Client: The target is a TPR_REGION domain-containing protein from Anisakis simplex, possibly just one domain of it: MSEPYRDPWLDYKAILDSMKKKFLKKPNYSQALADFNKLALRFKDEDCDQYAAMCYYQMAKIYEETDDWLMQYRHLLKAARLFKQDEEKSHNKTLGNLNHMQDCYNHAVQLIYDHGSQWEAGLHTTELANALRTFDRPDLALQYHVRGRSQL

My starting design is an 84-residue minibinder: SFFEIKFIINFLVRRSDDSDRQIRLLEINEIISEYIENIDDGDEELREELQEALEEVREILEEMAGDGLSGALEVFDDLVEEIN

The two are predicted to dock like this:
Amino acid sequence: MSEPYRDPWLDYKAILDSMKKKFLKKPNYSQALADFNKLALRFKDEDCDQYAAMCYYQMAKIYEETDDWLMQYRHLLKAARLFKQDEEKSHNKTLGNLNHMQDCYNHAVQLIYDHGSQWEAGLHTTELANALRTFDRPDLALQYHVRGRSQL
Amino acid sequence: SFFEIKFIINFLVRRSDDSDRQIRLLEINEIISEYIENIDDGDEELREELQEALEEVREILEEMAGDGLSGALEVFDDLVEEIN
């Protein structure tokens, strides 16, 4: 008899709950960021890349709330790459991470484009296009190849 | 957000060993995508279809809830409340 697997959502939920507002108190964003980062590293070590990606996505939302666009951008890109890596490892190519990967890449590209570097935006857009080709979606990839060239 | 809801649905697709359940979960993802695409249209029928689909996901989570998925159900319930 196998041991029950600990629900990965319990630890994730606990951090989300810690950010729920107590009356008139701001959430401790610093602690939540540290907790999500620690949880993401644990998930990566356990080869649970999609859960690590969600942790980095939540950190990006926190950085958005604190107006730290650079850290928001960095964590969206980390999330995007982890969704990509998890889909690459999937036995059944359901492409379930594809939308999440695209959303994270697109948001990261928008941030870096708006704050300083069309060239870097172009590189990430091209990275997205290449990933979509690898997942046998050249129909989606084409628009991003064109966009990436115009940004470079 | 719908990003998080779709993530939970995709997680359930991967954990399900029942092909009928997998097919239905993928259909629900398409319903969510159609709702998002037409969100500005104010389509009451699409909203009703969305709510029925979300309730179906909740029922699936409850059926699959052993010690392994109670946190996912709690997160899902919070997410649905945010949408409503």

Where do they meet?

Consultant: Binder helix 1 sets F3 and F7 into a largely aromatic patch that includes the target's Y51, M54, Y57, F83 and H100, while its N10 reaches the target loop from T94 to N97. Binder helix 4 lies along the target's W9 and K13. Every structure and binding outcome here is computed, not measured.

Client: What does F7W/S70D do in the first round?

Consultant: It comes out behind in the prediction. Binder W7 keeps phenylalanine's neighbors and D70 keeps the backbone hydrogen bond to target D7, but binder F3 loses target F83. The larger ring may crowd the patch, or the new acid may repel D7. The starting design remains the current lead.

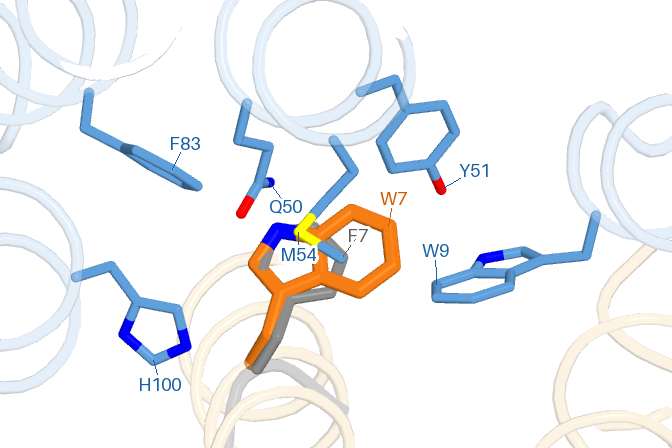
F7W beside target W9, Y51, M54 and F83, with the old side chain gray, the new one orange and target residues blue. In every panel, a dashed line is a polar contact in that particular model; some don't hold up in repeat predictions, and the text doesn't count them.

Client: And F3N?

Consultant: It is expected to reduce affinity sharply, and the binder can no longer be placed reliably. F3 nestles against the target's M54, Y57, F83, H100, D103 and C104, a surface that small, polar asparagine probably cannot cover.

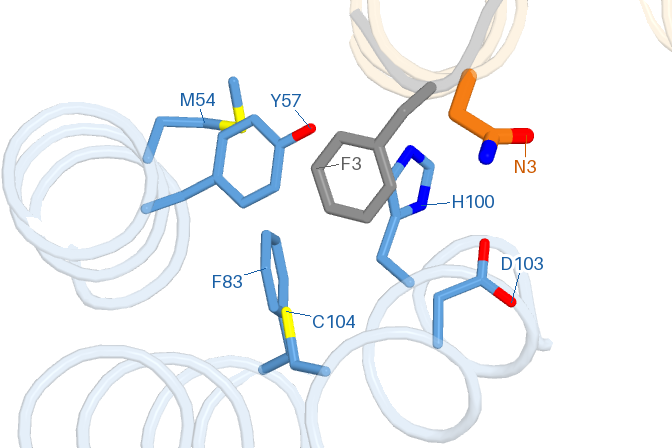
F3N laid onto the earlier pose, near target M54, Y57, F83 and H100.

Client: What about E4H/N10Q?

Consultant: The pair is computed to be unfavorable. Binder position 4 trades a hydrogen bond to target Q58 and a salt bridge with K61 for contacts with Y12 and M54. Binder Q10 stays at the loop, hydrogen bonding to target T94 and N97. The lost charge pair is a plausible cost, though neither edit is isolated.

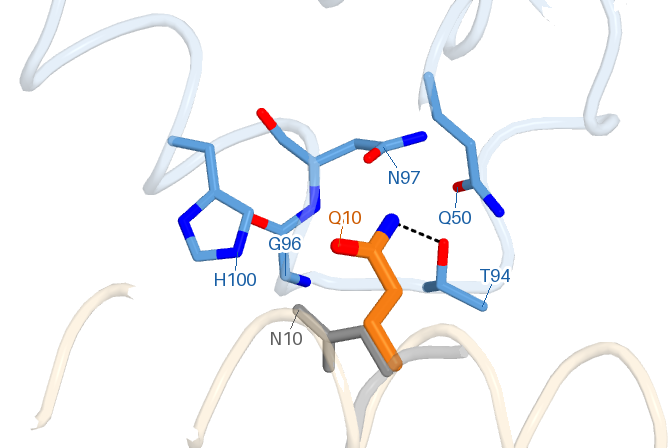
N10Q with target T94, G96 and N97.

Client: How does F11A fare?

Consultant: It comes out ahead in the prediction and becomes the current lead. The phenylalanine rests against target W9 and Y51, which alanine only grazes, and binder V75 shifts from target W9 to L16. Less contact is no obvious gain, but removing the ring may let the helices settle more comfortably.

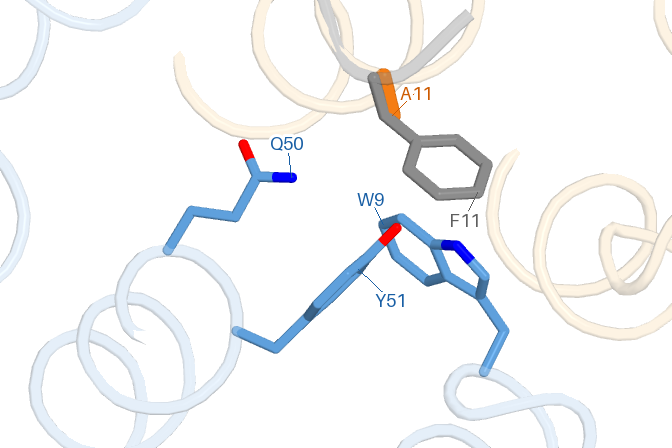
F11A with target W9, Q50 and Y51.

Client: What happens with F7Y?

Consultant: It falls far behind in the prediction, with no dependable placement. Binder F7 is enclosed by the target's W9, Q50, Y51, M54, F83 and H100. Tyrosine adds only a hydroxyl, which suggests little room at the ring's tip, or no partner for a buried polar group.

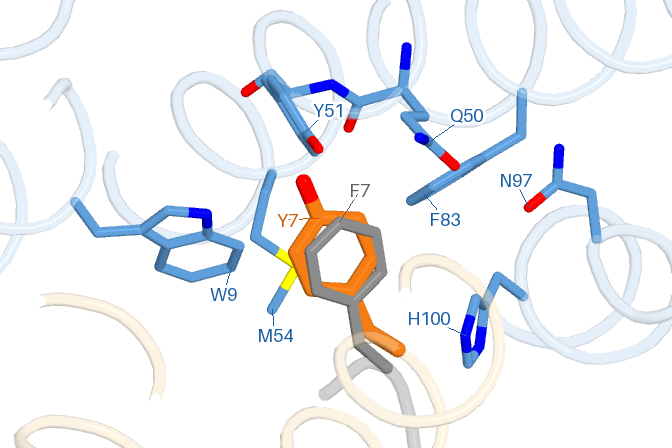
F7Y among target W9, Y51, M54, F83 and H100.

Client: And R15Q/D67S?

Consultant: Predicted affinity is about the same, so the current lead stays. Binder R15 merely brushes target P8, and neither Q15 nor either residue at binder loop position 67 makes lasting contact. Binder F7 loses its backbone hydrogen bond to target H100 without evident cost.

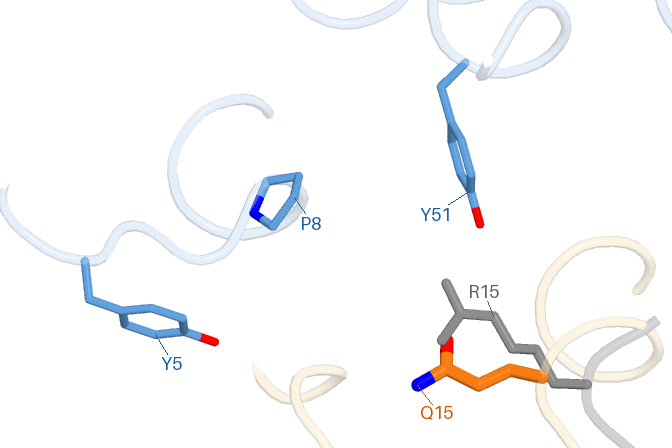
R15Q with target Y5, P8 and Y51.

Client: What does A11N/G71R give?

Consultant: It is computed to be strongly unfavorable, leaving the pose uncertain. Both original residues are tiny and lie near target W9. Arginine may not fit where glycine approaches the target helix, and asparagine puts a polar group beside aromatic rings. Either could be responsible.

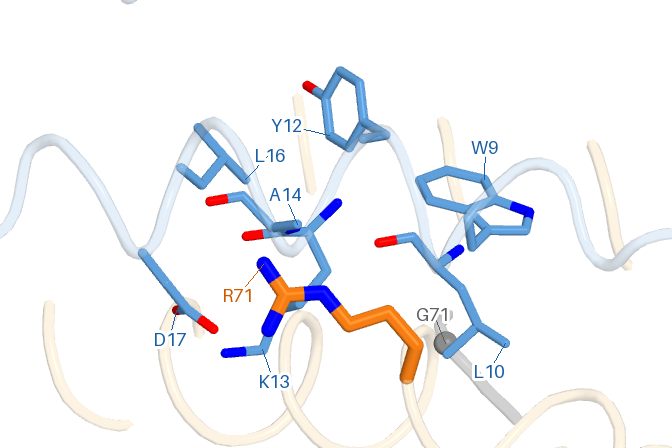
G71R laid onto the earlier pose, near target W9, L10 and K13.

Client: How about S70L/E74Q/V75P/D78N?

Consultant: This set is expected to reduce affinity greatly, and no trustworthy pose emerges. In the current lead, binder V75 leans on target K13 and L16, and binder D78 forms salt bridges with K13 and K20. The edits remove acids facing those lysines and put proline inside helix 4, so both charge pairing and helix shape may suffer.

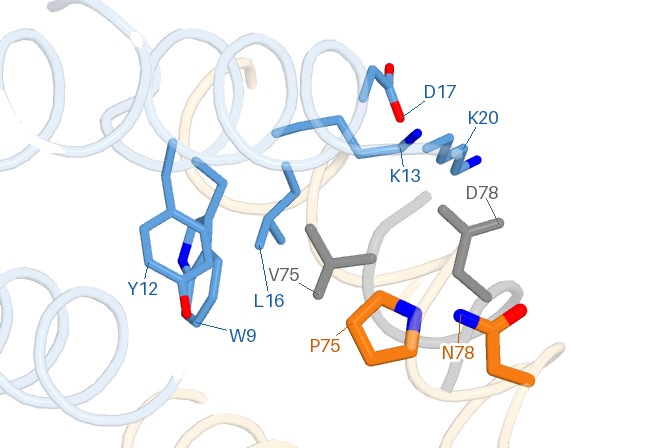
V75P and D78N laid onto the earlier pose, near target K13, L16, D17 and K20.

Client: And S70G alone?

Consultant: It comes out level in the prediction and is not kept. Serine only skims target D7 and L10 here, and glycine still skims D7, so the side chain seems to contribute little.

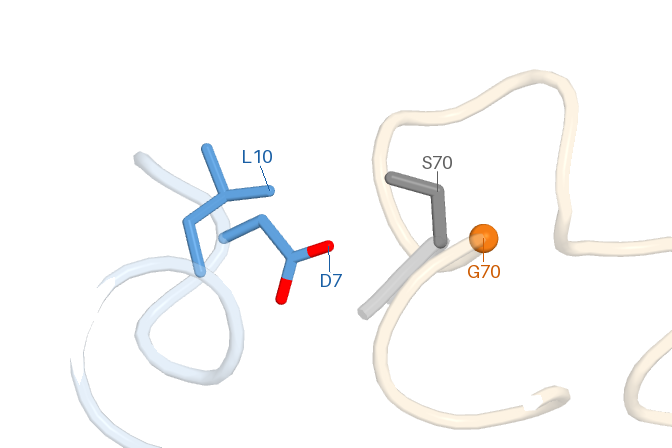
S70G with target D7 and L10.

Client: What does K6R/A72L do?

Consultant: It is expected to enhance affinity, and both edits join the current lead. Binder R6, like the lysine, hardly reaches target N99 and H100, while L72 offers target W9 a larger nonpolar side chain than alanine. Binder A11 gains target Y51 and R14 gains a salt bridge with target E87, though binder I8 leaves W9. Leucine against tryptophan is an appealing explanation, but the credit belongs to the pair.

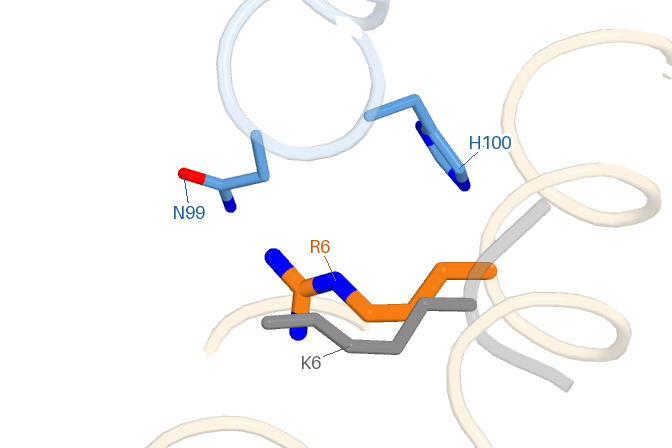
K6R with target N99 and H100.

Client: And R6L/A11V/S70F/L72P?

Consultant: That lands far behind in the prediction. Binder F70 loses serine's hydrogen bonds to target D7, and L6 stays peripheral. V11 adds contact with target W9, and P72 still touches it. Proline may distort helix 4, or valine may crowd position 11, but the causes cannot be separated.

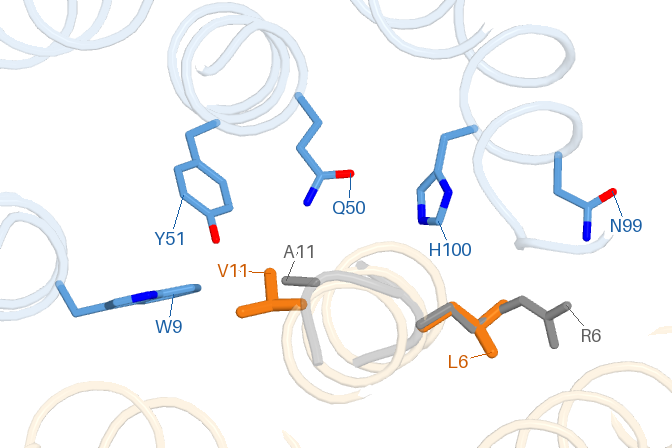
A11V and R6L with target W9, Y51, N99 and H100.

Client: What about V13A/V57T/D67Q/V75I?

Consultant: The set is computed to be favorable and becomes the current lead. Binder I75 retains valine's contacts with target Y12, K13 and L16 and adds W9, plausibly through its extra carbon. Binder A13 stays at the fringe, and positions 57 and 67 remain off the interface. Binder R14 swaps target E87 for hydrogen bonds to L95 and N97, among other shifts, so no single edit can claim the gain.

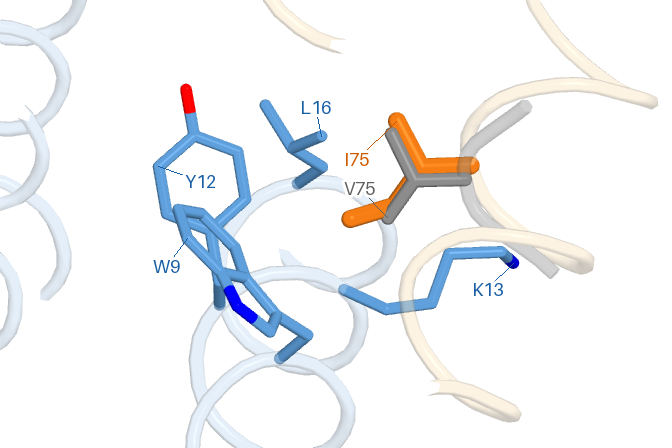
V75I with target W9, Y12, K13 and L16.

Client: How does R14Q compare?

Consultant: Expected affinity is essentially unchanged, and arginine stays. Glutamine gives up the salt bridge with target D86 and the hydrogen bond to N97, but keeps the bond to the L95 backbone and adds one to Q50. A neutral hydrogen bond donor apparently serves here too.

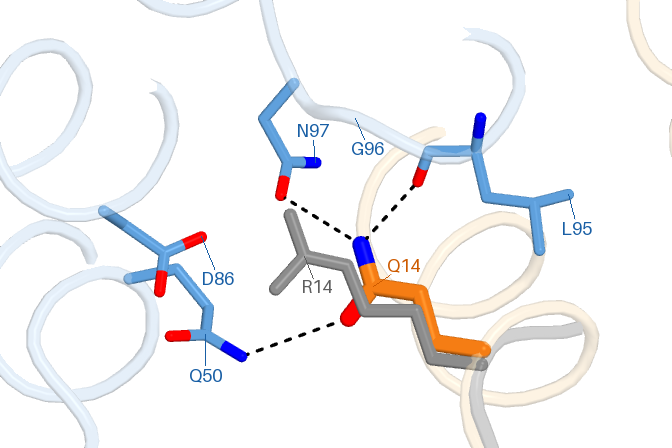
R14Q with target Q50, D86, L95 and N97.

Client: And G71A/E74D?

Consultant: They come out behind in the prediction. Binder A71 presses on target W9 and L10, while D74 still meets target K13. Binder positions 70 and 71 lose their hydrogen bonds to target D7, and I75 loses W9. Even a methyl group may push helix 4 away, although the shortened acid could also contribute.

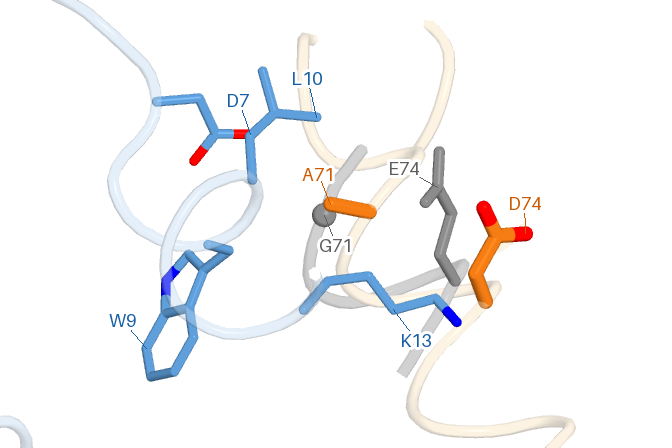
G71A and E74D with target D7, W9, L10 and K13.

Client: What does N10Q/S33A do?

Consultant: It is expected to enhance affinity, and both edits enter the current lead. Binder N10 hydrogen bonds to the backbone of target G96; the longer glutamine also bonds to the T94 backbone and lies against L95. Binder Q22 and L26 now meet that loop too. Position 33 makes no lasting target contact, though alanine may steady helix 2. N10Q also appears in the unfavorable pair with E4H, so its context matters.

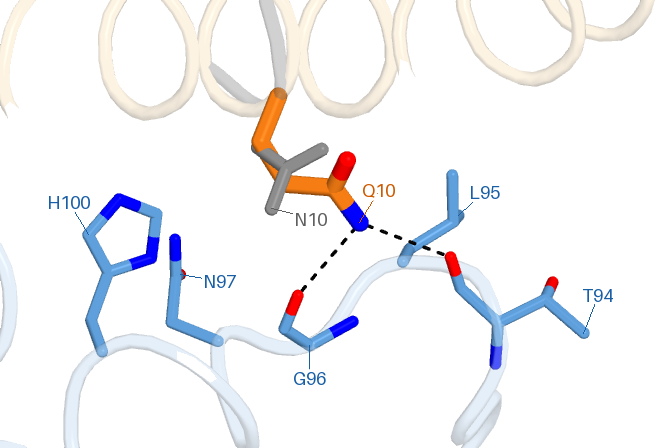
N10Q with target T94, L95 and G96.

Client: And S70P/E74R?

Consultant: The prediction is roughly a tie, so neither is kept. Binder P70 gives up the hydrogen bonds to target D7, and R74 lies along target L10 and K13. Tolerating a charge reversal suggests that position 74 contributes mostly through its carbon chain.

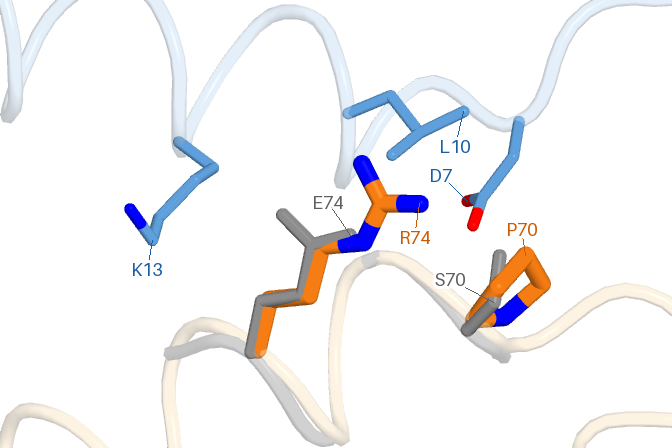
S70P and E74R with target D7, L10 and K13.

Client: How about Q10M/L26P?

Consultant: It is computed to be about neutral, and the current lead stands. Binder M10 touches target L95 but loses the loop hydrogen bonds, and P26 largely withdraws from target T94 and L95. Binder R14 gains contact with L95, yet the contacts don't really explain why these losses cost so little.

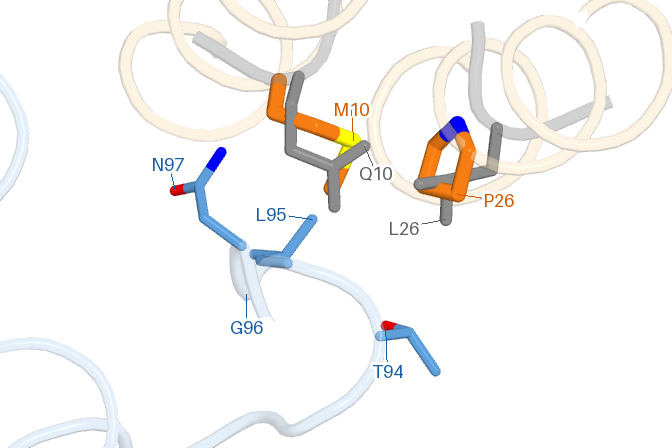
Q10M and L26P with target T94, L95, G96 and N97.

Client: What does F3M/R6Q give?

Consultant: It is expected to reduce affinity substantially. Binder M3 keeps target M54, Y57 and H100 but loses D103 and C104, while Q6 remains marginal, like arginine. Binder Q10 and S70 also lose hydrogen bonds. Together with F3N, this suggests that position 3 needs a broad ring, though R6Q may share the cost.

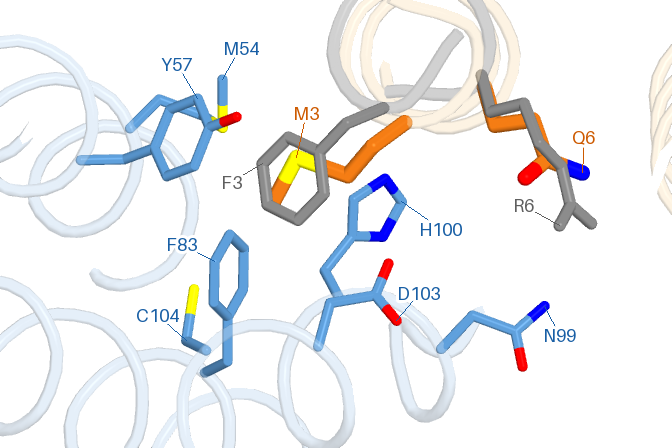
F3M and R6Q with target M54, Y57, H100, D103 and C104.

Client: Which design is best overall?

Consultant: The one from the N10Q/S33A round, carrying K6R/N10Q/F11A/V13A/S33A/V57T/D67Q/A72L/V75I. It comes out far ahead of the start in the prediction, with a confidently modelled interface. Its sequence is: SFFEIRFIIQALARRSDDSDRQIRLLEINEIIAEYIENIDDGDEELREELQEALEETREILEEMAGQGLSGLLEIFDDLVEEIN

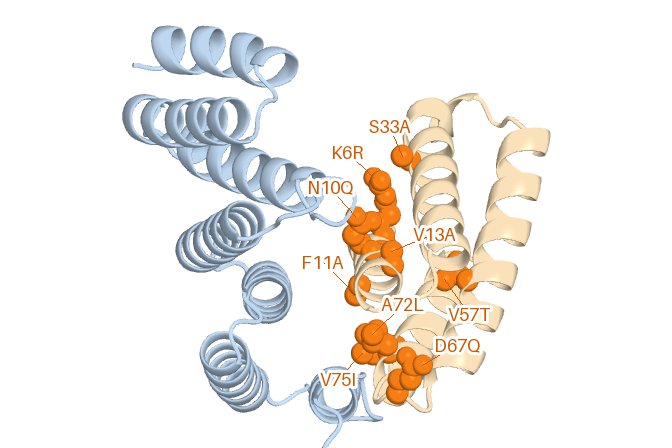
The final complex, with the target pale blue, the binder pale orange and side chains that differ from the start as orange spheres.

Client: So what does this target want from a binder?

Consultant: The predictions favor phenylalanine at binder positions 3 and 7, filling the patch around target M54 and H100, with a small alanine at 11. On helix 4 they favor glycine at 71 for a close approach, and nonpolar L72 and I75 against target W9. The best design also pairs binder E4 with target K61 and binder D78 with target K13 and K20, and offers the target's loop hydrogen bonds from Q10 and R14. Apart from positions 3, 7 and 11, those preferences rest on combined edits or contacts alone.

Binder positions 10, 14, 70 and 74 tolerate some variation. The predictions argue against replacing F3 or F7 and, more tentatively, against bulk at 11 or 71, proline at 72 or 75, and removing the acids that pair with the target's lysines.